Substitutions in a minibinder against a Corynebacterium efficiens isomerase

The binder covers a surface of strands, short helical stretches and loops, where aliphatic and aromatic side chains lie among charged residues. It belongs to 1-(5-phosphoribosyl)-5-[(5-phosphoribosylamino)methylideneamino] imidazole-4-carboxamide isomerase from Corynebacterium efficiens. All structures and effects on binding described here are computed rather than measured.

Target sequence: MTFTILPAVDVVNGQAVRLDQGEAGTEKSYGTPLESALRWQEQGAEWLHFVDLDAAFNRGSNHELMAEITRQLDIKVELTGGIRDDASLERALATGATRVNIGTAALEKPEWIADVIRRHGEKIAVDIAVRLENGEWRTKGNGWVSDGGDLWEVLERLDSQGCSRFVVTDVSKDGTLTGPNVDLLRDVAAATDAPIVASGGISTLEDVLGLAKYQDEGIDSVIIGKALYEHRFTLAEALEAVEKLG

Starting binder, 68 residues: MITIEDIEELRDQIVKKIGSLSKMEFYGVFFDVMDKAEEEGKDINSDNLQDFLDAIMSYIKERGIKIN

At the start, binder helix 2 lays M24, Y27 and F31 against target F57, while its K23, E25 and D35 form salt bridges with target D10, R131 and R59, respectively. Each round modifies the best design so far. Residues belong to the binder unless marked as the target's.

Round 1 introduces E5K+S20V+K42I+I56M, and predicted affinity rises sharply. Neither E5 nor S20 has a steady target contact, whereas K5 in helix 1 meets target Y30 and the loop residue V20 rests on target G175 and T176. Positions 42 and 56 stay off the interface. Elsewhere, N68 reaches target S172 and D12 loses its salt bridge with target K226. The added packing may explain the gain, but no substitution is isolated. All four are carried forward.

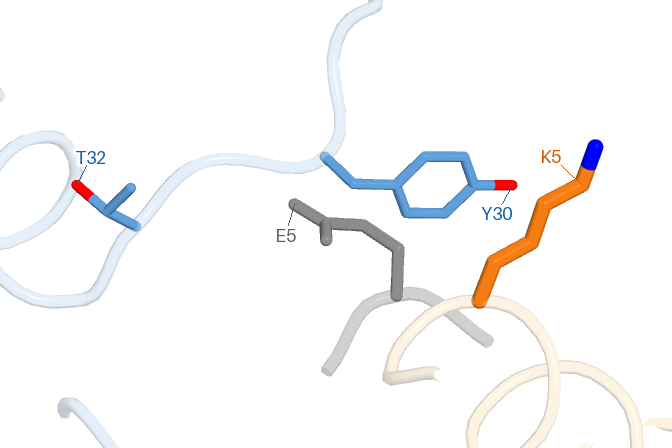
E5K near target Y30 and T32, with the old side chain gray, the new one orange and target residues blue. Only one of the repeated predictions is pictured each time, with dashes for its possible hydrogen bonds; the text goes by what most predictions agree on, which may be fewer bonds.

In round 2, R11Y+V15A+Y27F is predicted to improve binding. Y11 replaces an arginine that by now lacks a steady partner, touching target L19 and hydrogen bonding to target K226. F27 retains the tyrosine's contacts with target V12, L53 and F57 and adds target V17 and L19, suggesting that this nonpolar patch suits a ring without a hydroxyl. E8 also gains a hydrogen bond to the backbone of target R18. The three substitutions are kept together.

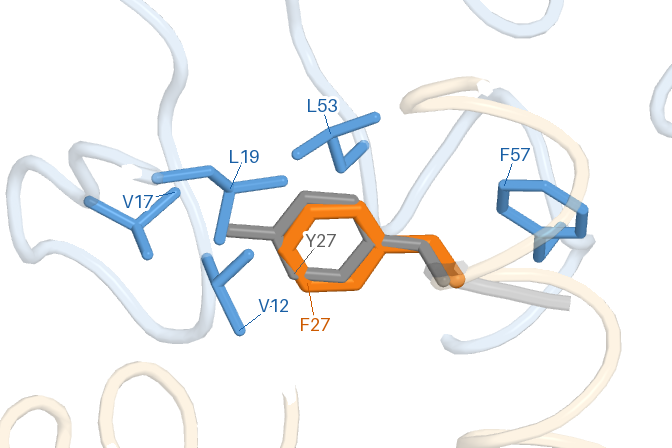
Y27F among target V12, V17, L19, L53 and F57.

Round 3, Y11R+S22G+F27Y+M56I, is far inferior by the score. No reliable pose emerges, so the new contacts are unknown. The set removes Y11 and F27, which both touch target L19, and puts a flexible glycine in the loop where S22 meets target W144 and D174. Any of these changes could contribute, and none is kept.

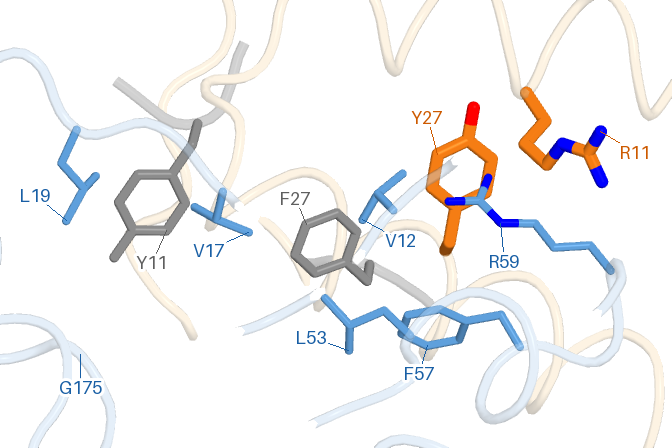
F27Y and Y11R with target V12, V17, L19, L53, F57, R59 and G175.

With E8F+D12Y+S22D+F27Y in round 4, predicted affinity falls steeply. Again the binder cannot be placed with confidence. In the best design so far, E8 and D12 of helix 1 touch target R18 and Q21, respectively. Rings may fit poorly there, or D22 may repel target D174, but the cause is unresolved.

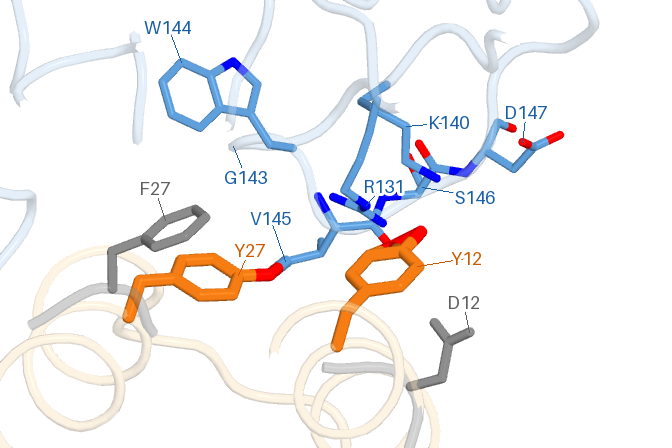
D12Y and F27Y, with the old binder laid onto the new pose, near target R131, K140, W144 and V145.

Round 5 makes the single substitution D12S, which is predicted to be slightly helpful. The aspartate lies against target Q21, while the smaller, neutral serine only grazes target D20 and Q21. I4 gains contact with target V12, and I65 leaves target V145. These shifts offer no clear explanation for the small gain. S12 joins the best design so far.

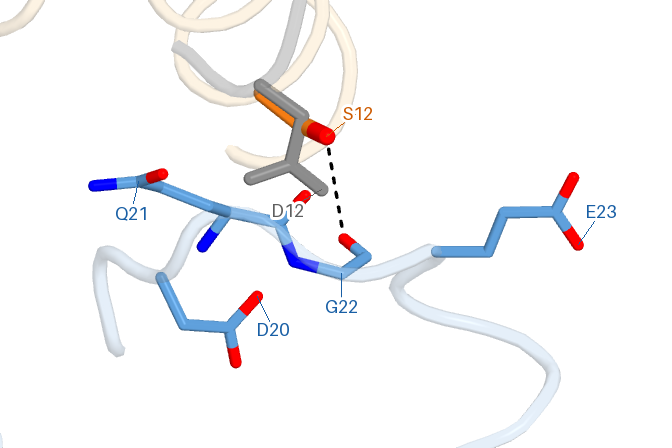
D12S beside target D20, Q21, G22 and E23.

In round 6, V20Y is predicted to impair binding severely. Valine touches only target G175, whereas tyrosine spreads over target D174, G175 and T176 and hydrogen bonds to the backbone of target V171 and D174. However, Y11 loses its hydrogen bond to target K226, I4 leaves target V12, and S22 leaves target D174. The large ring seems to make its contacts at the expense of the wider fit, and valine stays.

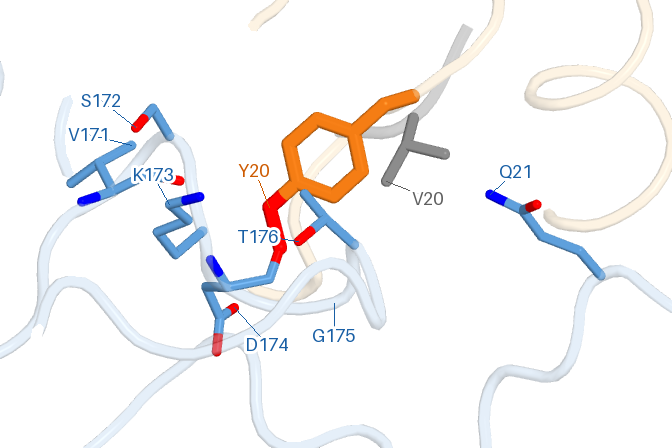
V20Y with target Q21 and the target segment from V171 to T176.

Round 7 tests V20Q+F27M+N68W, and predicted affinity falls a long way. Q20 trades target G175 for target Q21 and T176, and M27 misses target V12 and V17. At the binder's C terminus, W68 packs against the target without the asparagine's hydrogen bonds to target R131 and the backbone of target V171. The bond from Y11 to target K226 also disappears. Both nonpolar and polar losses plausibly matter, and the set is dropped.

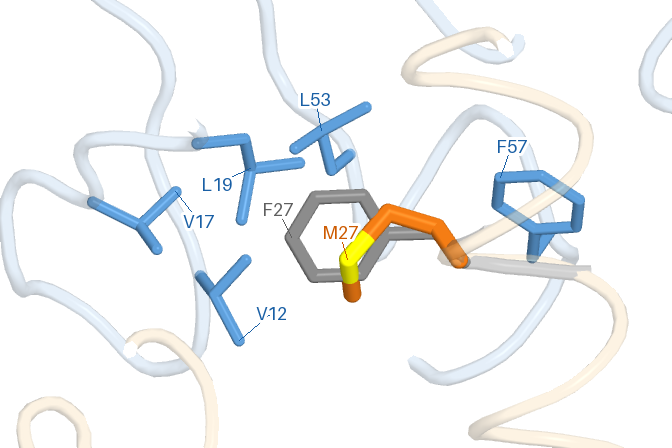
F27M among target V12, V17, L19, L53 and F57.

The round 8 combination, S12Q+S22W+M24Y+F27W, leaves predicted affinity about level. W27 covers the same target residues as phenylalanine, and Q12 hydrogen bonds to the backbone of target D20 and G22. W22 and Y24 both give up target W144, the former reaching target A129, K140 and V171 and the latter target L53 and N142. K23 no longer packs against target D10 and L19. Gains and losses may cancel, and the round 5 design is retained.

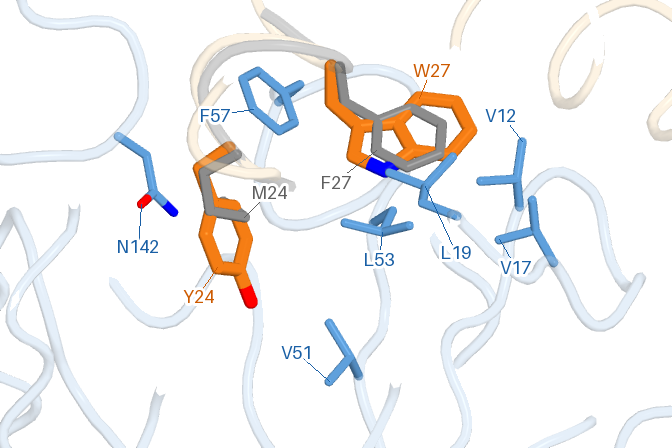
F27W and M24Y with target V12, V17, L19, V51, L53, F57 and N142.

Round 9 brings E8F+S22D+M24I+Q50F, which is predicted to be very harmful. The pose is too uncertain to interpret. The set replaces the flexible M24, which lies on target F57, G143 and W144, with a branched side chain, and alters Q50, a helix 3 residue with no steady target contact. It shares E8F and S22D with round 4, which casts suspicion on them without isolating either.

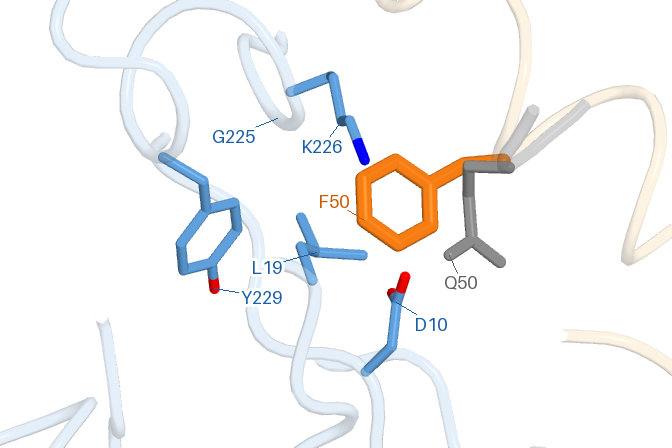
Q50F, with the old binder laid onto the new pose, near target D10, L19, K226 and Y229.

In round 10, F27H+D35N+N68K proves much inferior by the score. The more polar H27 keeps target L19, L53 and F57 but loses target V12 and V17. N35 reduces the salt bridge with target R59 to a hydrogen bond, and K68 lacks the asparagine's bond to target R131. Poorer coverage of the nonpolar patch and weaker pairing with these arginines could both be responsible.

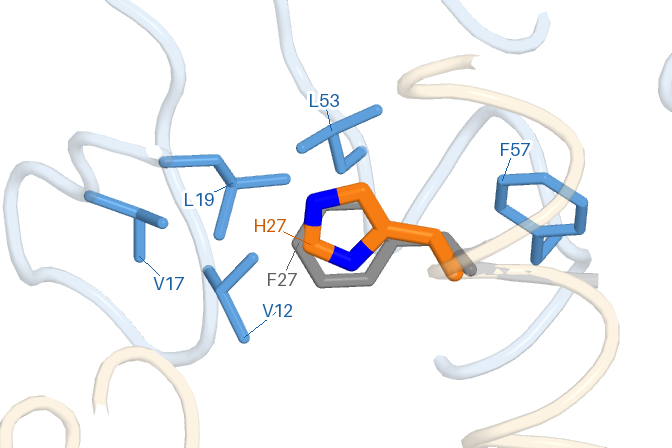
F27H among target V12, V17, L19, L53 and F57.

For K5Y+S12F+D35E+K66Y in round 11, predicted affinity falls. The new rings all find partners, Y5 at target Y30, F12 at target Q21, and Y66 at target R131, where the lysine also sits. Yet E35 only brushes target R59 in place of the aspartate's salt bridge, and N68 loses its hydrogen bond to target R131. Added aromatic packing apparently fails to offset the polar losses.

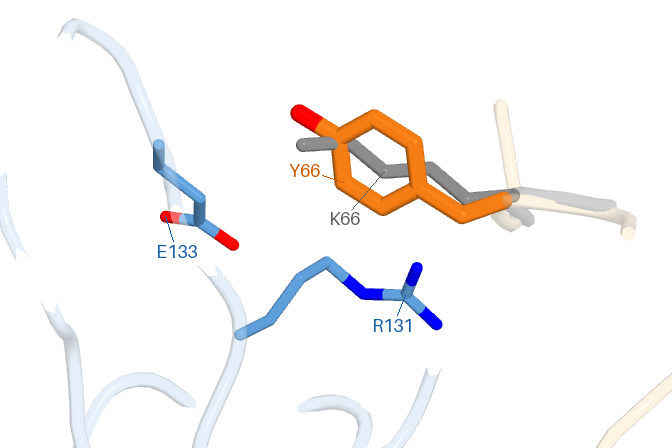
K66Y beside target R131 and E133.

Round 12 tries F27I alone, which is probably inferior by the score. Like methionine and histidine, isoleucine touches target L19, L53 and F57 but not target V12 or V17. I4 also leaves target V12, and E38 loses its salt bridge with target R59, although E8 gains one with target R18. The shorter side chain may be unable to span the patch, and phenylalanine is kept.

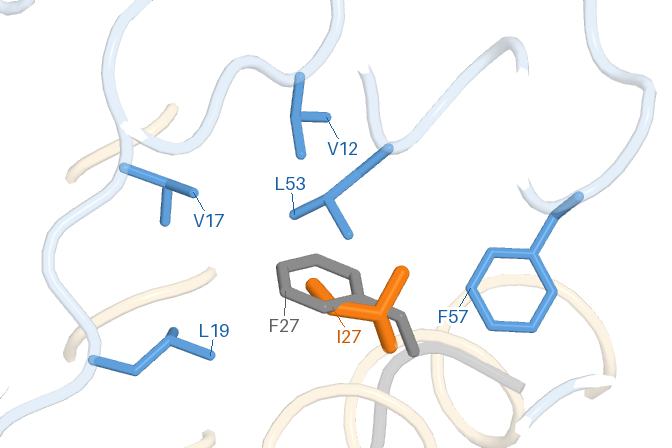
F27I among target V12, V17, L19, L53 and F57.

Round 13 alters helix 1 with K5E+E8F+S12Y and is predicted to impair binding greatly. E5 puts a negative charge near target E27, and E9 now lies close to target E23, which Y12 also touches. F8 contacts target V17, L19 and T26 but forfeits the glutamate's hydrogen bond to the backbone of target R18, while Y11 loses its bond to target K226. Charge repulsion and lost hydrogen bonds are likely contributors.

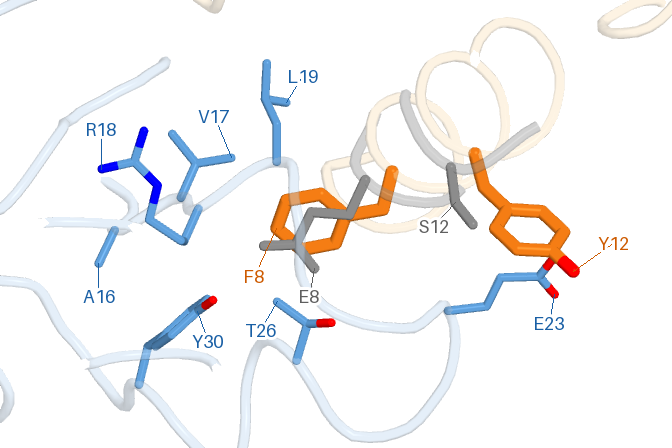
E8F and S12Y with target V17, R18, L19, E23 and T26.

In round 14, V20S+S22D+M24L is predicted to be harmful. S20 hydrogen bonds to target Q21 instead of resting on target G175. D22 gains a hydrogen bond to target W144 but sits near the like charge of target D174. L24 holds target F57 and W144 while losing target G143, and the bond from Y11 to target K226 is again absent. Looser packing and repulsion may outweigh the new bonds.

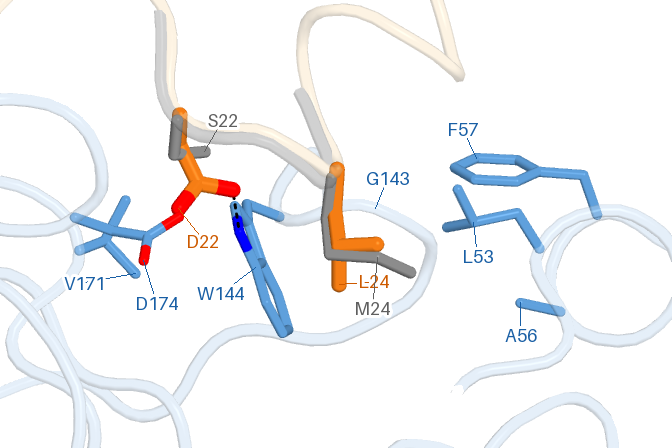
M24L and S22D with target F57, G143, W144, V171 and D174.

Round 15 introduces E25Q, which is predicted to be harmless but brings no clear gain. Glutamine gives up the salt bridge with target R131, stays against target W144, and forms a hydrogen bond between its own backbone and that of target G143. Elsewhere, K5 pairs with target E27. The original salt bridge thus appears dispensable, or at least replaceable. E25 remains.

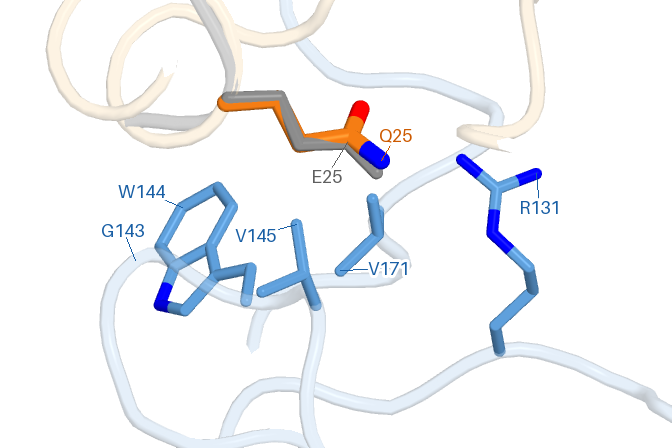
E25Q with target R131, G143, W144, V145 and V171.

The best design overall is that of round 5, carrying E5K+R11Y+D12S+V15A+S20V+Y27F+K42I+I56M. It is far superior to the start by the score, and its interface is confidently predicted.

Final binder: MITIKDIEELYSQIAKKIGVLSKMEFFGVFFDVMDKAEEEGIDINSDNLQDFLDAMMSYIKERGIKIN

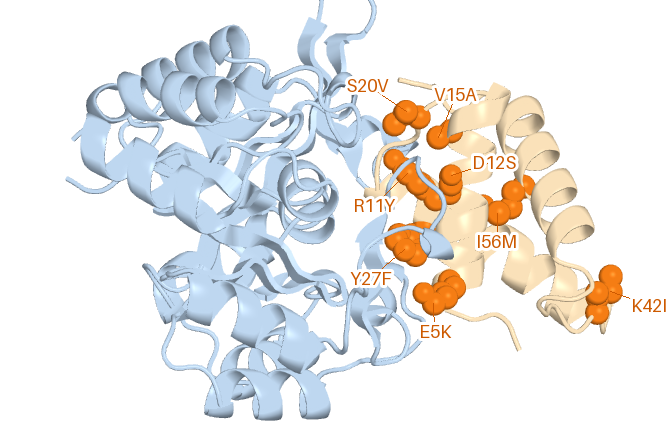
The final complex, with the target pale blue, the binder pale orange and side chains that differ from the start as orange spheres.

The predictions favor a binder whose helix 2 places a nonpolar aromatic ring at position 27, spanning target V12, V17, L19, L53 and F57. Phenylalanine does this, and tryptophan appears tolerated in combination. M24 and F31 extend the packing around target F57, flanked by salt bridges from K23 to target D10 and from D35 and E38 to target R59. Position 25 need not be charged. In helix 1, the favored arrangement has E8 bonded to the backbone of target R18, Y11 reaching target L19 and K226, and serine slightly ahead of aspartate at position 12. In the loops, it has a compact V20 on target G175 and a hydrogen-bonding N68.

The clearest predicted liability is tyrosine at position 20. With less certainty, since the evidence comes mostly from combined substitutions, the predictions also disfavor side chains at position 27 that cover only part of the patch, phenylalanine at position 8, replacement of D35, and acidic residues at positions 5 and 22, near target E27 and D174.